Engineer: The site on Leptospira interrogans small ribosomal subunit protein bS6 mixes greasy side chains with charged and polar ones, across helix, strand and loop. How does a nanobody cover the first kind without burying the second unpaired?

The target is: MRNYELTTITRVSSREVAKSEIQETLKKHSVSVTAEEDWGQRKLWHPIKHEEQGIFHHYKCSADPNAIEKVEKEFLINQNILRSMVVRLHG

The starting nanobody is: QVQLQESGGGLVQPGGSLRLSCAASGSGIYLEKMGWYRQAPGKQRELVAAISYSGVTAYADSVKGRFTISRDNAKNTVYLQMNSLKPEDTAVYYCTALDLNTFEYYWGQGTQVTVSS

This is the structural model for those sequences.
Amino acid sequence: MRNYELTTITRVSSREVAKSEIQETLKKHSVSVTAEEDWGQRKLWHPIKHEEQGIFHHYKCSADPNAIEKVEKEFLINQNILRSMVVRLHG
Amino acid sequence: QVQLQESGGGLVQPGGSLRLSCAASGSGIYLEKMGWYRQAPGKQRELVAAISYSGVTAYADSVKGRFTISRDNAKNTVYLQMNSLKPEDTAVYYCTALDLNTFEYYWGQGTQVTVSS
Repeated sequence: MRNYELTTITRVSSREVAKSEIQETLKKHSVSVTAEEDWGQRKLWHPIKHEEQGIFHHYKCSADPNAIEKVEKEFLINQNILRSMVVRLHG
Repeated sequence: QVQLQESGGGLVQPGGSLRLSCAASGSGIYLEKMGWYRQAPGKQRELVAAISYSGVTAYADSVKGRFTISRDNAKNTVYLQMNSLKPEDTAVYYCTALDLNTFEYYWGQGTQVTVSS
């Protein structure tokens, strides 16, 4: 078991669906969430009229490294999750 | 705005190999995700493989061990190495990319892969 920080960027229009899918994926792979923060809507730079803001969700969690790998692969194929970033913490 | 151009499709015998390429062009693009979907006649489009900017990969179960996805971030190009091809791999293969600057998924026109004796 290792400690991680997970940050996801999701689309405003699907924020509730994406949040539910993230939580289901974490549970499916036995990732224990110890803290959850909604960092809210943040603007991403866009030089064209299609300016969008992303929803940032932050999780402190504990999991086996293999579970984190599986979660990253599932987030990669989930079209509601624009980006995911995982940082391993000191034990 | 992102434009995707696929190449490398064709006709091949069972057991053969093909390598698909897809080059993305456009100004101010940041392609967090790139990947390949395929659609066979009469079937729904399905994921084949995906790769993140950092190199995380995912594959459909039907192609694991036979297909390898890779990308060149400097060229904004994604590749699909297809080995041990089977007739059931026959499909139109579509390149896709997610541009994080627009939050939009973009799709290529598709390239035909036909696996037949």

Analyst: We can compare each mutant with the incumbent, the best design so far. All structures and outcomes here are computed, and none is measured. Numbering is sequential along each chain rather than by an antibody scheme, and mutations are always in the binder.

Engineer: What does E32Y/I51F do, in CDR1 and CDR2?

Analyst: It is expected to hurt badly, and no reliable complex emerges. E32 packs against target R83 and forms a salt bridge that tyrosine cannot replace. I51 only grazes target L76. The lost charge is a plausible cause, though either mutation could be responsible.

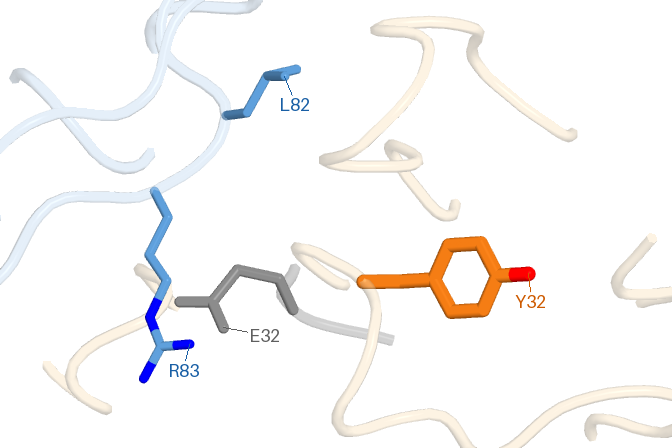
E32Y overlaid on the earlier pose near target L82 and R83, with the old side chain gray, the new one orange and target residues blue. Throughout, dashed lines are the polar contacts of just the one model drawn; the discussion ignores those that don't recur across predictions.

Engineer: And V56I/Y105F, in CDR2 and CDR3?

Analyst: That is expected to hurt. V56 rests on target E72 and K73, while isoleucine keeps only E72. F105 still lies against target Q79 without the hydroxyl, and binder F103 loses target G54. Even conservative changes may disturb the fit.

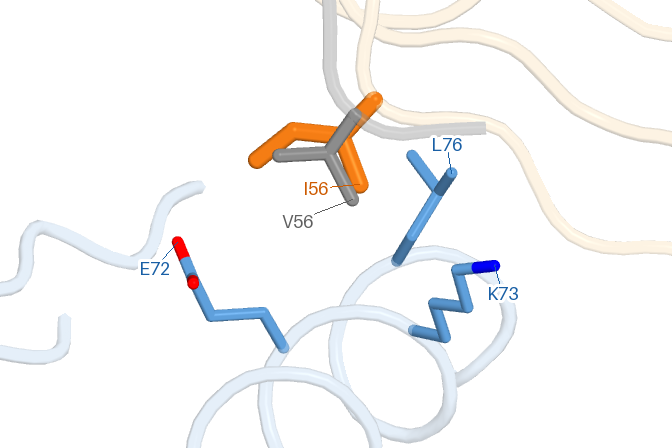
V56I beside target E72, K73 and L76.

Engineer: How about I51L/V56K, both in CDR2?

Analyst: This mutant is expected to hurt severely, leaving the binding mode uncertain. Lysine could in principle pair with target E72, but target K73 is there too and may repel it. Leucine might also disturb the binder's own packing.

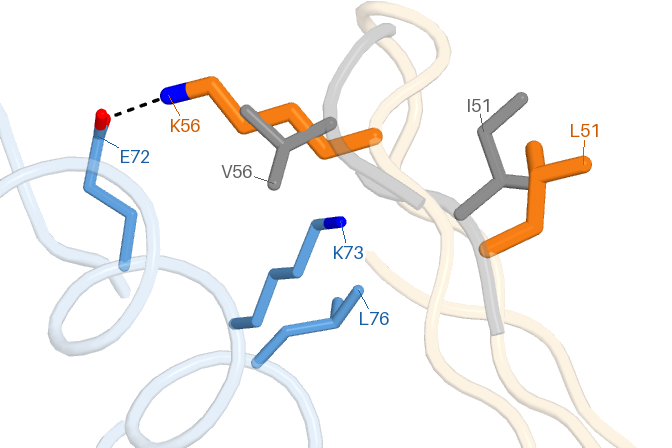
V56K and I51L with target E72, K73 and L76.

Engineer: What of V56W/T102K?

Analyst: It is expected to hurt greatly, with no dependable placement. Tryptophan may be too large for valine's spot on the target helix. T102, in CDR3, only brushes target E52, and a potential charge pair there does not rescue the mutant.

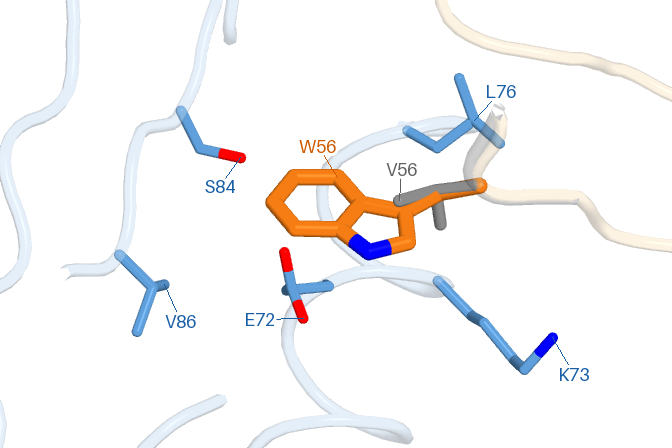
V56W overlaid on the earlier pose near target E72, K73, L76, S84 and V86.

Engineer: E32A/Y105H?

Analyst: The pair is expected to hurt heavily, and the complex cannot be placed with confidence. Alanine removes the charge facing target R83, while histidine offers target Q79 a smaller, more polar ring. Losing E32 is again a suspect.

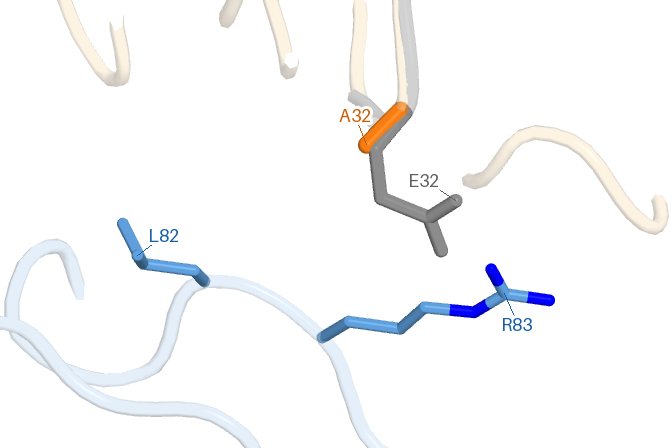
E32A overlaid on the earlier pose near target L82 and R83.

Engineer: What happens with S52Y/Y105R?

Analyst: It is expected to hurt a great deal, and no clear arrangement survives. S52, in CDR2, skims target L76 and may lack room for a ring. Arginine replaces the aromatic face on target Q79 with a flexible cation.

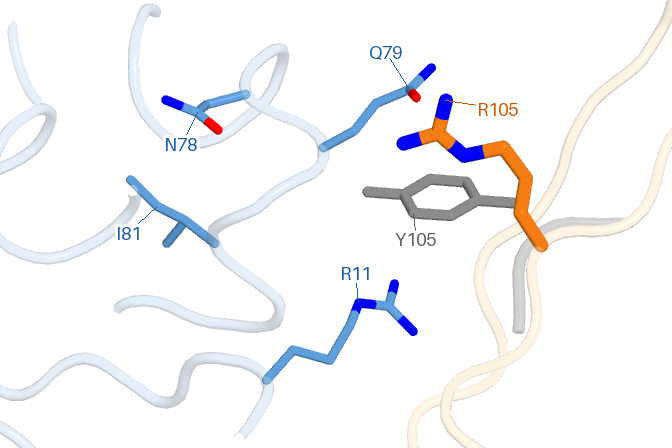
Y105R overlaid on the earlier pose near target R11, N78, Q79 and I81.

Engineer: And A58Y/F103I, in CDR2 and CDR3?

Analyst: This is expected to help, and it becomes the incumbent. Alanine hardly reaches the target helix, whereas Y58 packs on target I77. I103 keeps the backbone hydrogen bond to target R11 and the packing on L44, E52 and L82, but gives up Q53 and G54. Covering I77 may be the gain, though the mutations are not separated.

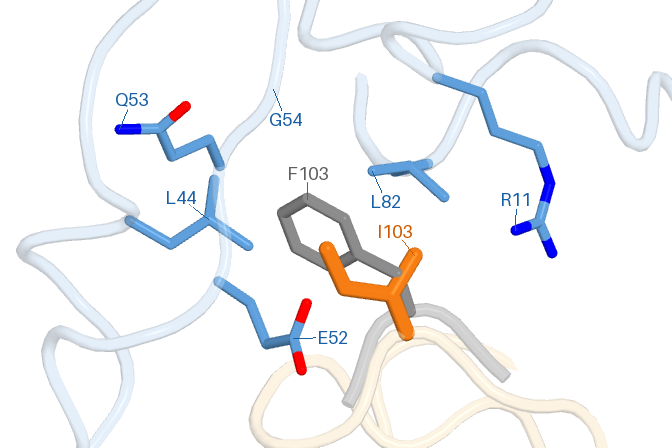
F103I among target R11, L44, E52, Q53, G54 and L82.

Engineer: From there, Y58G/Y105R?

Analyst: It is expected to hurt sharply, with no trustworthy docking. Glycine removes the ring from target I77 and may loosen CDR2, while arginine again displaces the ring on target Q79.

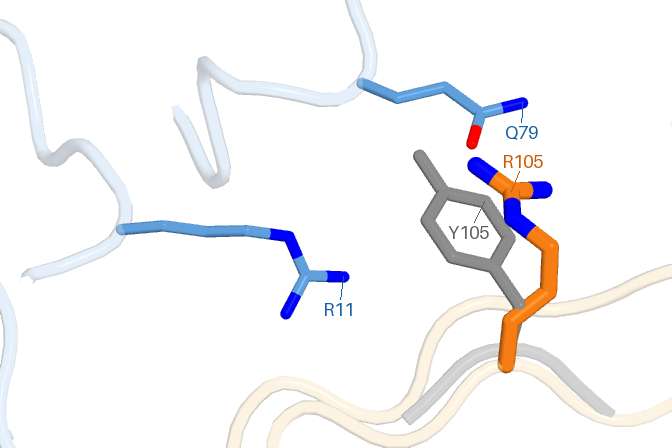
Y105R overlaid on the earlier pose near target R11 and Q79.

Engineer: S54G/I103M?

Analyst: That is expected to make little difference, so the incumbent stays. Position 54, in CDR2, has no lasting target contact either way. M103 keeps isoleucine's contacts and adds target Q53, and binder Y30 gains a hydrogen bond to target R83. More contacts need not mean a better design.

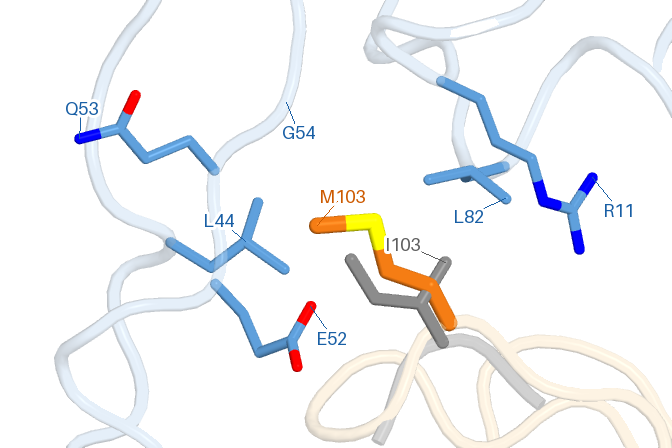
I103M among target R11, L44, E52, Q53, G54 and L82.

Engineer: What about Y30D/L100F, in CDR1 and CDR3?

Analyst: These are expected to help, and both are carried forward. Y30 packs on and hydrogen-bonds to target H46; aspartate instead forms a salt bridge with target R83. In the incumbent, L100 packs only on target L82, while F100 spans I9, L44, L82 and R83, although binder I103 loses L44. Charge pairing and broader nonpolar cover could each contribute.

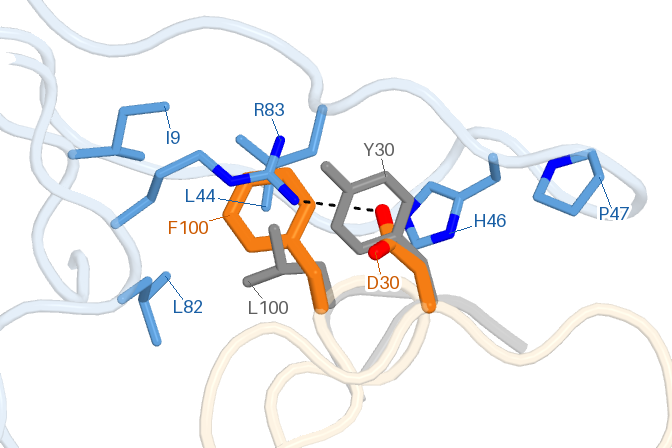
L100F and Y30D with target I9, L44, H46, P47, L82 and R83.

Engineer: How does K33N/N101R fare?

Analyst: It is expected to hurt badly, and the predicted complex becomes unreliable. K33, in CDR1, packs on target L76 and hydrogen-bonds to the backbone of target F75, L76, N78 and I81. Lysine suits the carbonyls exposed at a helix end, and asparagine is shorter and uncharged. Arginine could also crowd target H46, where N101 rests.

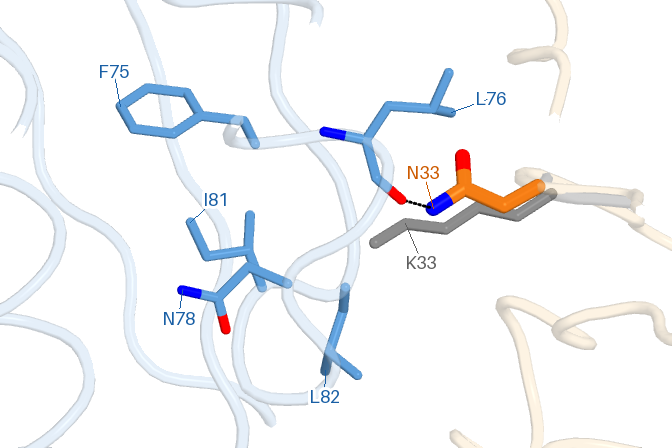
K33N with target F75, L76, N78, I81 and L82.

Engineer: And Y58I/I103H?

Analyst: This one is expected to hurt. I58 packs on target L76 as well as I77, but framework residue L47 loses I77. H103 keeps isoleucine's contacts and regains target L44. The contacts do not clearly explain the decline, though a polar ring may suit that largely greasy spot poorly.

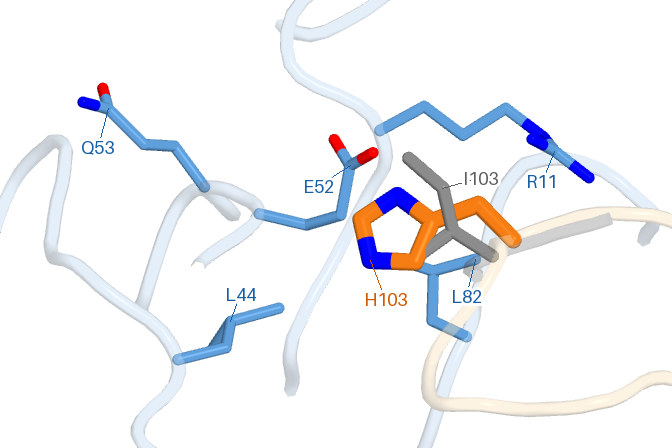
I103H among target R11, L44, E52, Q53 and L82.

Engineer: A50M/N101G, in CDR2 and CDR3?

Analyst: It is expected to help, giving a new incumbent. M50 packs on target L76, as alanine does. G101 gives up asparagine's packing on target H46, only skimming it and E52, and binder K33 loses its bond to target F75. Contacts do not account for the gain; glycine may let CDR3 settle more easily.

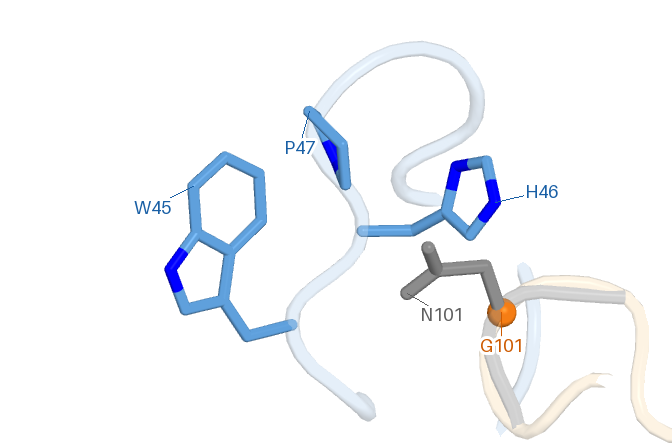
N101G beside target W45, H46 and P47.

Engineer: What does S27F/M50A do?

Analyst: It is expected to leave things about level, and is not kept. S27, in CDR1, grazes target I48; F27 packs on it and makes a backbone hydrogen bond to target K49. A50 still meets target L76, binder D30 picks up target H46, and K33 regains target F75. Methionine looks dispensable, at least alongside F27.

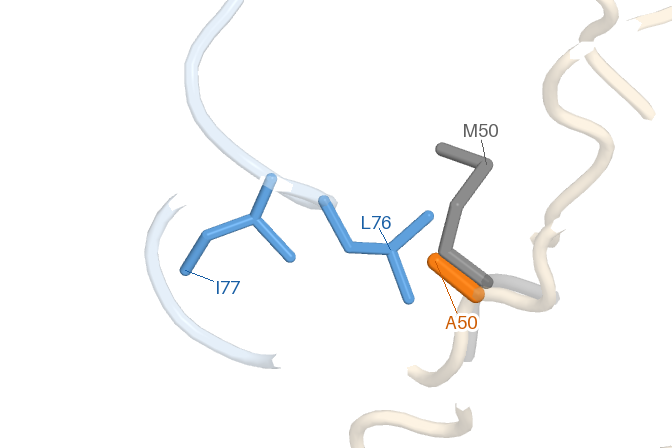
M50A beside target L76 and I77.

Engineer: And S27F/S52N?

Analyst: This is expected to neither help nor hurt, so the incumbent stands. F27 again covers target I48, and N52 packs on target L76, which serine only brushes. Neither added contact brings an evident gain.

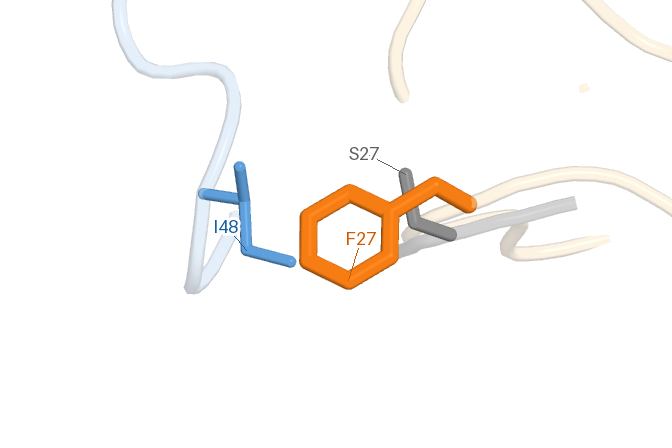
S27F beside target I48.

Engineer: E32Q/S52F?

Analyst: They are expected to hurt severely, with no credible binding mode. Glutamine keeps glutamate's shape but cannot form the salt bridge to target R83. A ring at 52 may also crowd target L76, so charge is not isolated as the cause.

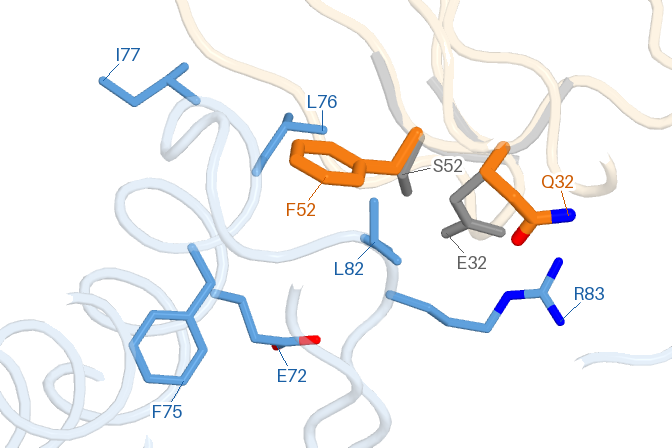
S52F and E32Q overlaid on the earlier pose near target E72, F75, L76, I77, L82 and R83.

Engineer: How about M50A/Y58D?

Analyst: That is expected to hurt greatly, leaving the docking unresolved. Both positions face the target's L76 and I77 patch. M50A is tolerated alongside S27F, so suspicion falls on aspartate, which puts a charge where tyrosine covers hydrocarbon.

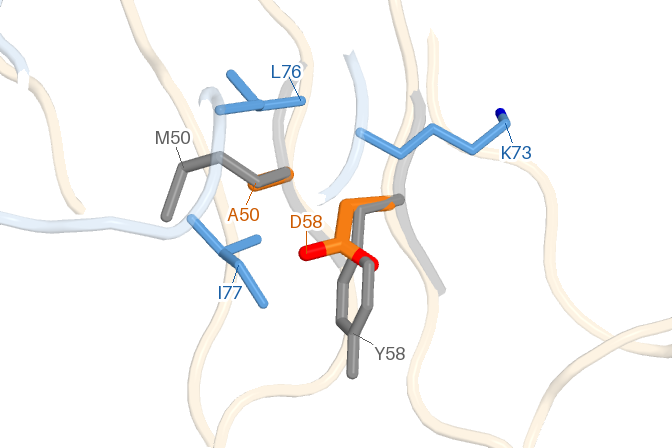
Y58D and M50A overlaid on the earlier pose near target K73, L76 and I77.

Engineer: M50S/G101Y?

Analyst: The mutant is expected to hurt heavily, and no convincing complex forms. Serine brings a hydroxyl to greasy target L76. Tyrosine may crowd the target's H46 loop or restrict a bend that glycine permits.

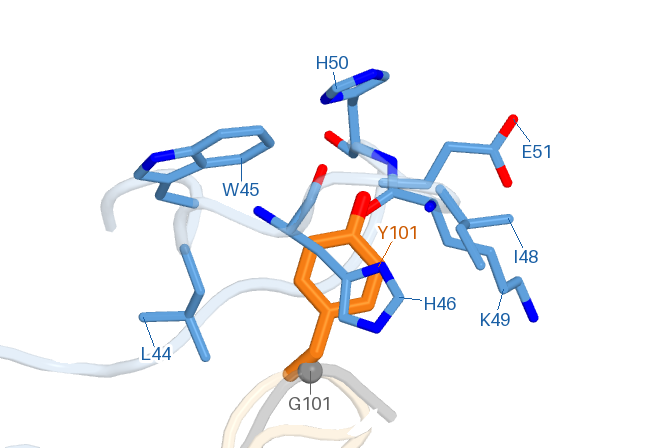
G101Y overlaid on the earlier pose near target L44, W45, H46, I48, K49, H50 and E51.

Engineer: And T57L/Y58E, both in CDR2?

Analyst: It is expected to hurt sharply, again without a reliable placement. T57 hydrogen-bonds to target K73 through its backbone, which leucine could preserve unless the local shape shifts. Glutamate beside target I77 seems the likelier problem, echoing aspartate.

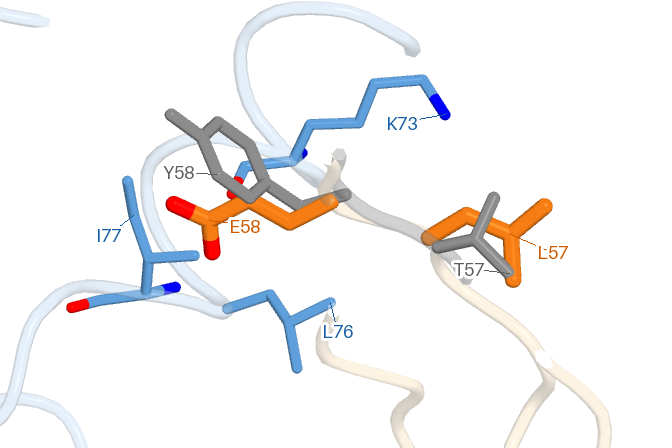
Y58E and T57L overlaid on the earlier pose near target K73, L76 and I77.

Engineer: Which design comes out best overall?

Analyst: The one carrying Y30D/A50M/A58Y/L100F/N101G/F103I. It is predicted to be far better than the start, with a confidently modelled interface.

Its sequence is: QVQLQESGGGLVQPGGSLRLSCAASGSGIDLEKMGWYRQAPGKQRELVAMISYSGVTYYADSVKGRFTISRDNAKNTVYLQMNSLKPEDTAVYYCTALDFGTIEYYWGQGTQVTVSS

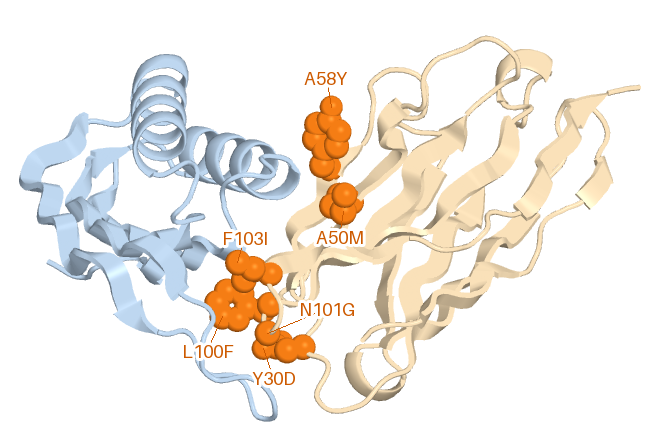
The whole final complex, with the target pale blue, the binder pale orange and side chains that differ from the start as orange spheres.

Engineer: So what does this target want from a binder?

Analyst: The predictions favor acidic D30 and E32 facing target R83, and K33 reaching the backbone around the helix end. They favor nonpolar cover for target L76 and I77 from L47, methionine or alanine at 50, and Y58, with compact V56 and the T57 backbone alongside. On the target's L82 patch they favor L98, aromatic F100, and isoleucine or methionine at 103, whose backbone bonds to target R11. Glycine suits 101, while Y37 and Y105 meet target Q79.

The predictions disfavor mutants that replace E32 or K33, put acids at 58, add bulk at 52, 56 or 101, or bring arginine to 105. Since every mutation comes with a partner, these preferences remain inferences.